The target is an SCP2 domain-containing protein from Actinomycetes.

Target sequence: MSTFSSTDEIYEVLTPFYESLTTDPEIGPKFVKADTSFRINVTGPDATFLLDATQDPAVLTTGDEALAGDPAVDLTMSGDDNHRFWLGKINLPVALATRKIKVAGGVTGLLGLVPALAPAYEKYRTHLEEIGRPVDA

Starting binder: SEEEAAMLRALIAFYDQMLRALEGIMRELEEGENSEEDREEYAEFKELYADVRRERAEARRRLAAQ

Co-folded model of the target and the binder:
């Protein structure tokens, strides 16, 4: 069962979450410290997010603007996998090594973000509860 | 610091997991057909493996300096 039924739904659910990471007083500075930029190409349905943490605060772009960007790290994953990732249900090292989550650019760029993951997982669960979506889907 | 040491241990664990997964993939390619696609995939994974090993070694050096 697909987590998201449309591109519009992906942007409606995930855009506010990604924006909240850039403004979060704990998480935001961890992204800025990583000093990188990454794009997430969500598939089935398609949506695109680009987080530019080479700026302070980090800047999120979406859609056509994100597609036109030039990120240091370019990630591709399904909407279901993106949702499960933020629930903390995906072993990222294994997913990258097995190409379940595809990466172009250096995996080293992602390693700077690891310290932000645990607090981000909690923020995603809170976000889903606030908008009335199932947490354990 | 204790905070930095905890971060370094987490990074090393992350690298350990990647390396174990890559070893499994490379073993499967070694045991299978030796097609041109298999050789190209193996080379990509071998390069990633070397990169991750290098990063793990650096993290280990930083942890030891704590």

All structures and outcomes here are computed predictions, not measurements, and real binding may differ.

## Round 1: positions 14 and 15

Is the starting binder improved by F14->Y/Y15->D?

Result: It appears not; predicted binding worsens. The binder's F14 rests against target L92, P93, L111 and V114, and its Y15 against L111. The variant cannot be placed reliably, perhaps because a new hydroxyl and a charge suit this greasy patch poorly. The start remains the template, the best design so far.

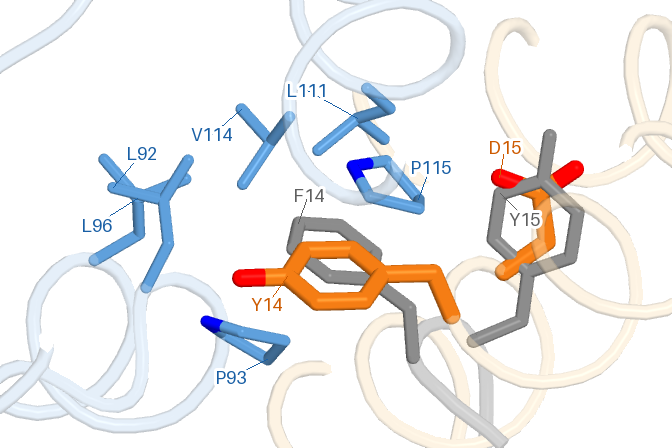
F14->Y/Y15->D, with old side chains gray, new ones orange, and target residues, including P93 and L111, blue. In every panel, a dashed line is a polar contact in that particular model; only those that persist from model to model count as bonds in the text.

## Round 2: positions 7 and 25

In what direction, if any, would M7->Q/I25->Y move binding?

Result: Downward, by prediction. Toward opposite ends of the binder's first helix, M7 grazes target P115 and I25 leans on target T98. No dependable complex emerges, and neither substitution can be blamed individually.

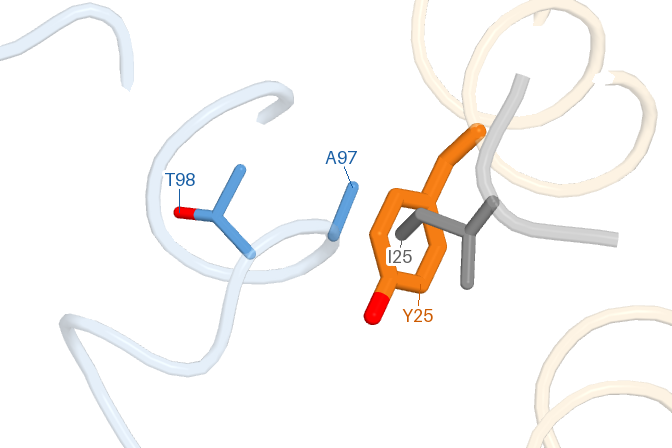
I25->Y beside target A97 and T98.

## Round 3: positions 14 and 21

Could F14->M/A21->V cost the binder some of its grip?

Result: No, the modelled grip tightens. M14 keeps target P93 and V114, trading L92 and L111 for P115. V21 settles against target A97, which alanine only brushed, and the binder's Q17 and M18 gain target V94 and A97, respectively. Valine may fill a gap, though this pair cannot apportion credit. Both substitutions enter the template.

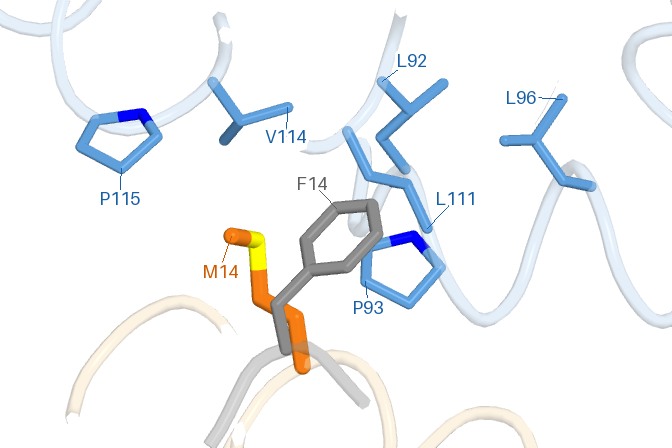
F14->M among target L92, P93, L111, V114 and P115.

## Round 4: positions 21 and 44

Say the template receives V21->I/E44->Y. Gain, loss, or no real change?

Result: A predicted loss. V21 sits on target A97, while E44, in the binder's second helix, skims target R99. The variant's placement is uncertain. Isoleucine may crowd the site, or removing an acid near arginine may matter.

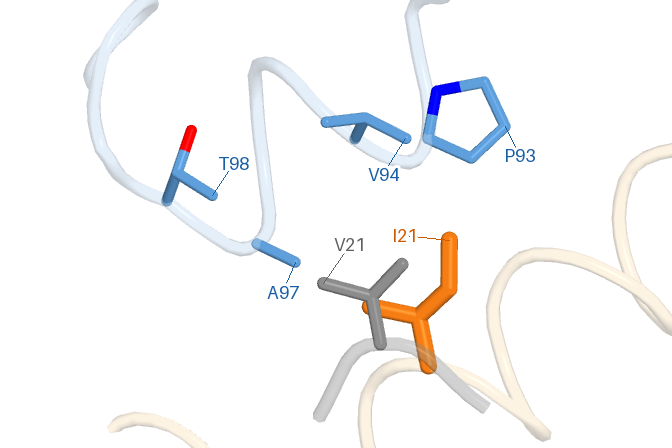
V21->I near target V94, A97 and T98.

## Round 5: position 15

Does Y15->F make the binder stick better?

Result: Yes, predicted binding improves greatly. Tyrosine touched target L111; phenylalanine also reaches V107 and T108. The binder's L11, F45 and L48 gain target T108, T98 and A97, respectively, although M14 loses target V114. Only a hydroxyl is removed, suggesting that it was costly to bury or obstructed close packing. F15 joins the template.

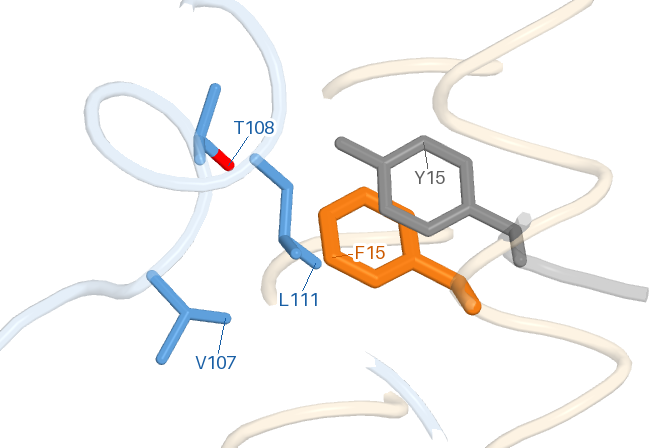
Y15->F beside target V107, T108 and L111.

## Round 6: position 17

Is the template improved by Q17->T?

Result: It appears not; computed binding worsens sharply. Glutamine lay against target V94, whereas threonine meets P93, and the binder's M14 and F15 both lose target L111. A short, branched side chain here may shift the helix away from that hydrophobic contact.

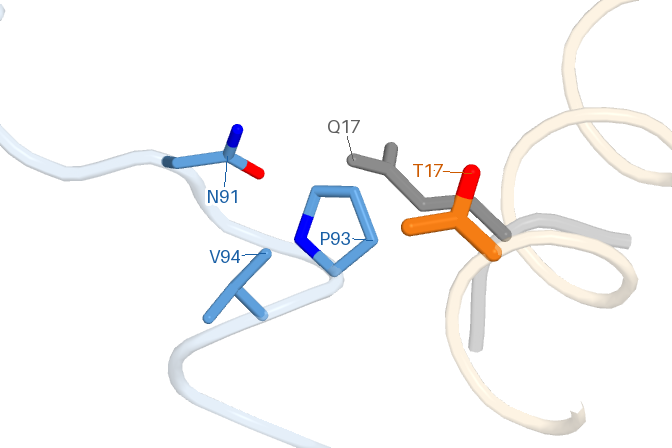
Q17->T near target N91, P93 and V94.

## Round 7: positions 22 and 45

Which way, if any, would L22->M/F45->R move binding?

Result: Predicted binding stays about level. M22 touches target A97 as leucine did. R45 retains target R99 but loses T98, and the binder's L48 leaves target A97. The two arginines also bring like charges together, so the contacts do not explain the tolerance. The template is unchanged.

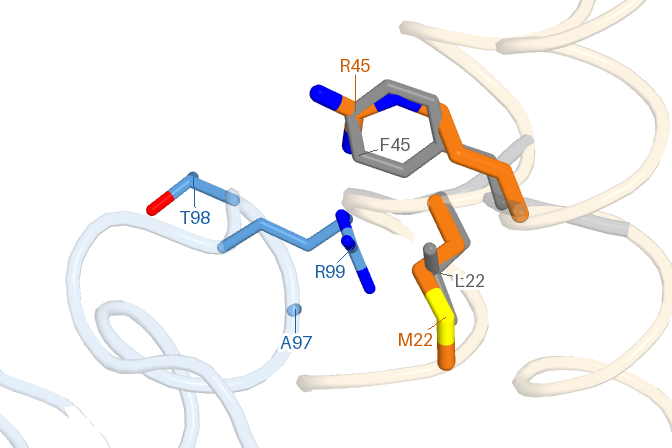
L22->M/F45->R beside target A97, T98 and R99.

## Round 8: positions 11 and 25

Could L11->Y/I25->Y weaken the binder's hold?

Result: Yes, the expected hold loosens severely. L11 nestles against target T108, L111 and G112, and I25 against target T98. The variant has no trustworthy bound arrangement. Tyrosine may be too bulky at either site; I25->Y also featured in round 2, but likewise with a partner.

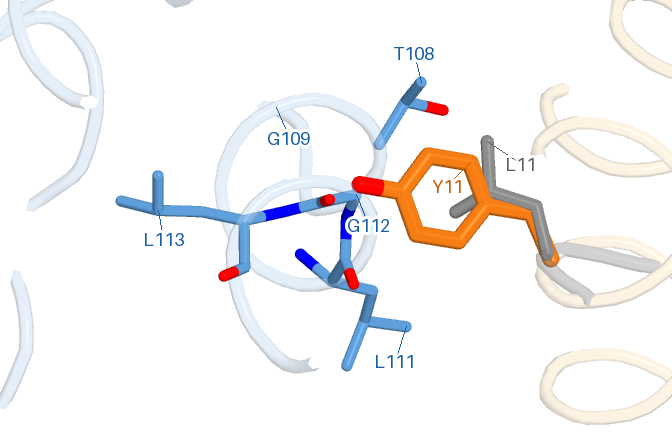
L11->Y, overlaid on the template's pose, near target T108, L111 and G112.

## Round 9: positions 22 and 55

Suppose the binder carries L22->K/E55->K. Gain, loss, or neither?

Result: A large predicted loss. L22 covers target A97. E55 lies against target G106 and V107, hydrogen bonding to the V107 and T108 backbone and to the T108 side chain. No clear binding mode remains. Lysine cannot replace glutamate as a hydrogen bond acceptor and puts charge at a nonpolar contact at position 22; either could hurt.

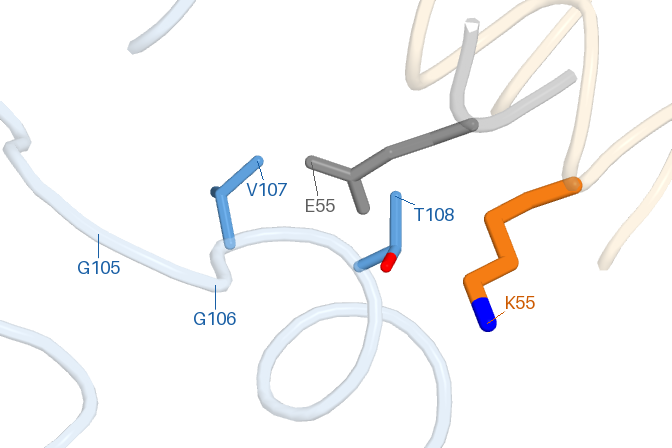
E55->K near target G106, V107 and T108.

## Round 10: position 21

Would V21->A help the binder stick?

Result: No, modelled binding gets worse. Alanine scarcely reaches target A97. The binder's E44 and F45 lose packing against target R99 and T98, respectively, while M14 regains target V114 and Q17 swaps target V94 for a hydrogen bond to N91. This lone reversal suggests that valine's extra bulk contributed in round 3.

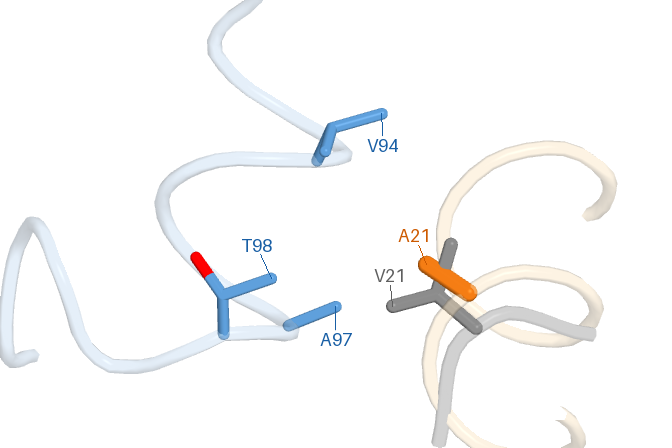
V21->A beside target V94, A97 and T98.

## Round 11: position 14

Is M14->I an improvement?

Result: It appears not; predicted binding falls steeply. Methionine contacts target P93 and L111, while the isoleucine variant finds no convincing position. Both are hydrophobic and similar in size, so shape is the likely issue: branching next to the backbone may fit badly here.

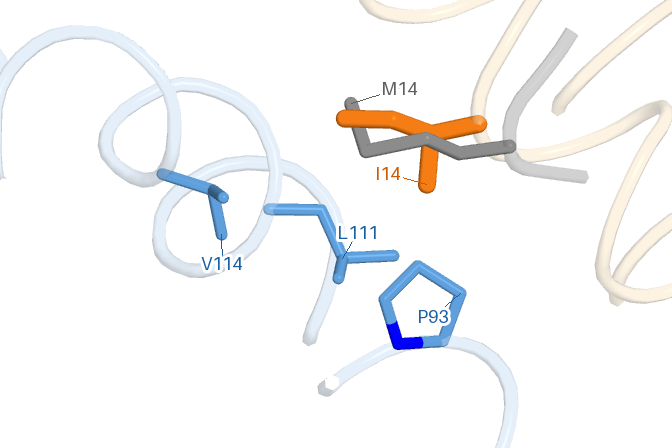
M14->I among target P93, L111 and V114.

## Round 12: positions 48 and 55

Where, if anywhere, would L48->V/E55->I take binding?

Result: Far downward, as computed. L48 reaches target A97, and E55 hydrogen bonds to target V107 and T108. The new contacts are too uncertain to read, but valine is shorter and isoleucine's side chain cannot hydrogen bond, so either could loosen the binder's second helix.

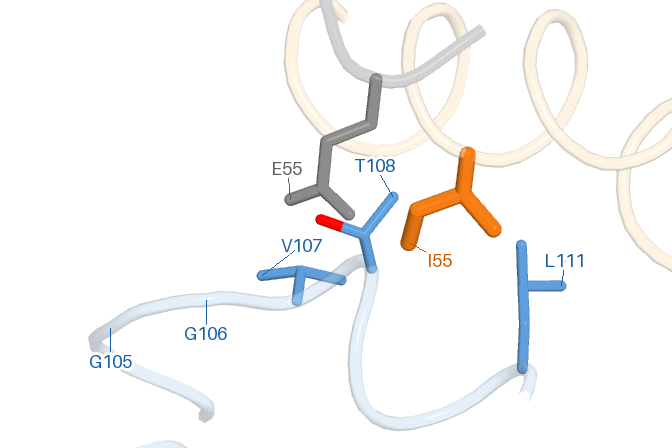
E55->I near target G106, V107 and T108.

## Round 13: positions 44 and 55

Might E44->N/E55->D cost the binder some grip?

Result: Yes, the predicted grip loosens greatly. N44 gives up the salt bridge to target R99. D55 only grazes target G106, V107 and T108, without glutamate's hydrogen bonds. Among other shifts, the binder's M14 loses target L111 and F15 loses target T108. Aspartate keeps the charge but seems to lack the reach, though the lost salt bridge may also count.

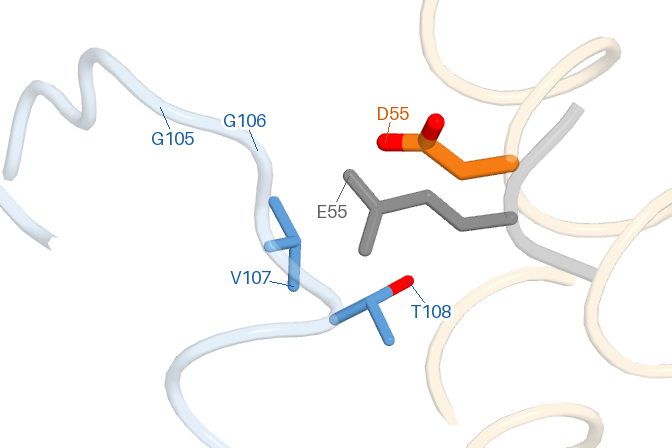
E55->D beside target G106, V107 and T108.

## Round 14: position 17

Say Q17->G goes into the template. Gain, loss, or no real change?

Result: A heavy loss is expected. Glycine removes the side chain that met target V94, and the complex can no longer be modelled with confidence. Glycine may also destabilize the helix. Together with round 6, this suggests a need for a longer, helix-friendly residue.

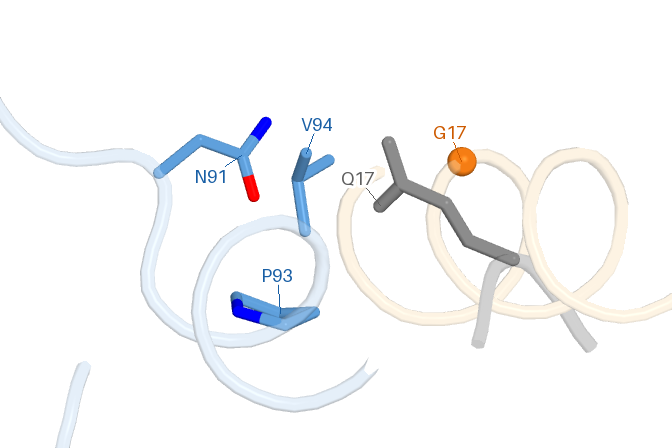
Q17->G near target N91, P93 and V94.

## Round 15: positions 15 and 48

Does F15->W/L48->S make the binder hold on better?

Result: No, computed binding is much worse. F15 fits against target V107, T108 and L111, and L48 against target A97. How the variant would sit is unresolved. Tryptophan may overfill its site, serine may sacrifice hydrophobic contact, or both.

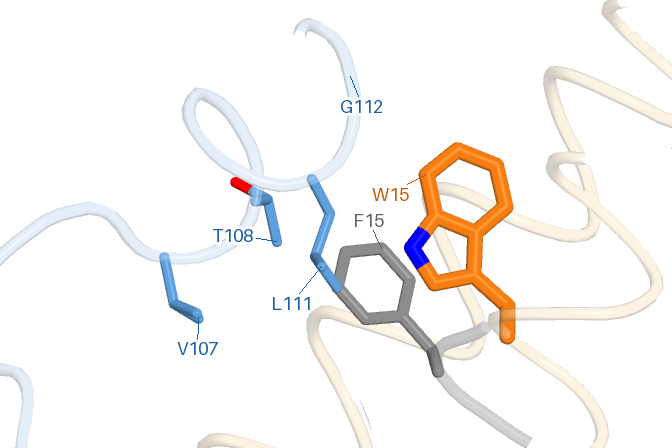
F15->W beside target V107, T108 and L111.

## Round 16: positions 10 and 14

Is the binder improved by A10->F/M14->F?

Result: It appears so; predicted binding strengthens. A10 made no lasting contact, whereas F10 covers target V114 and P115. F14 keeps target P93 and L111 and adds L92 and L96. The binder's E3 gains a salt bridge to target K33, M7 reaches target G112, and Q17 moves from target V94 to P93, while L11 and F15 lose target T108. The rings plausibly bury more nonpolar surface, though neither earns credit alone. Both are kept.

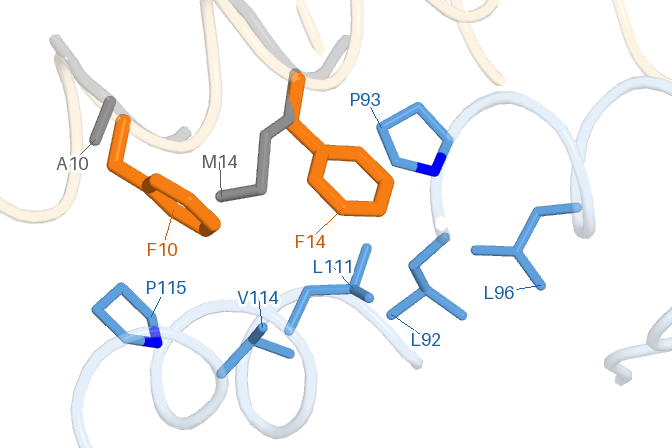
A10->F/M14->F among target L92, P93, L96, L111, V114 and P115.

## What the target wants

The best design comes from round 16. It differs from the start by A10->F/Y15->F/A21->V and is predicted to bind far better.

Final binder: SEEEAAMLRFLIAFFDQMLRVLEGIMRELEEGENSEEDREEYAEFKELYADVRRERAEARRRLAAQ

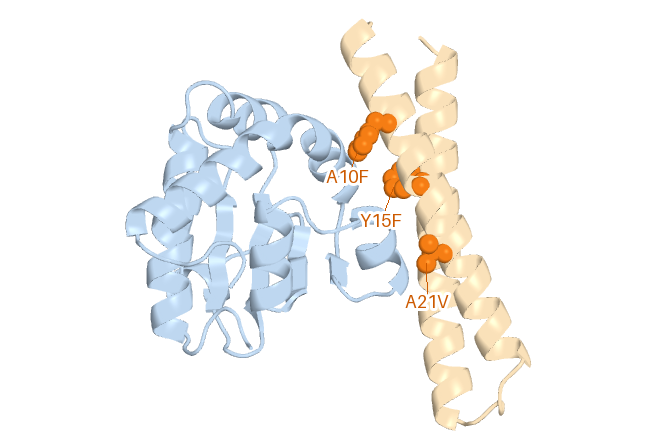
The final complex, target pale blue and binder pale orange, with side chains that differ from the start as orange spheres.

The predictions favor a hydrophobic face on the binder's first helix, with F10, L11, F14, F15 and M18 covering target L92, P93, L96, L111, V114 and P115. Single substitutions support phenylalanine over tyrosine at 15, valine over alanine at 21 opposite target A97, and glutamine at 17 beside target N91 and P93. Position 14 accommodates phenylalanine or methionine.

On the second helix, they favor keeping leucine at 48 against target A97 and glutamate at 55, long enough to hydrogen bond to target T108, although this evidence comes from paired substitutions. Binder positions 22 and 45 tolerate methionine and arginine together.

The predictions argue against isoleucine at 14 and threonine or glycine at 17. Less certainly, they disfavor charge at 15 or 22, tyrosine at 11 or 25, and tryptophan at 15.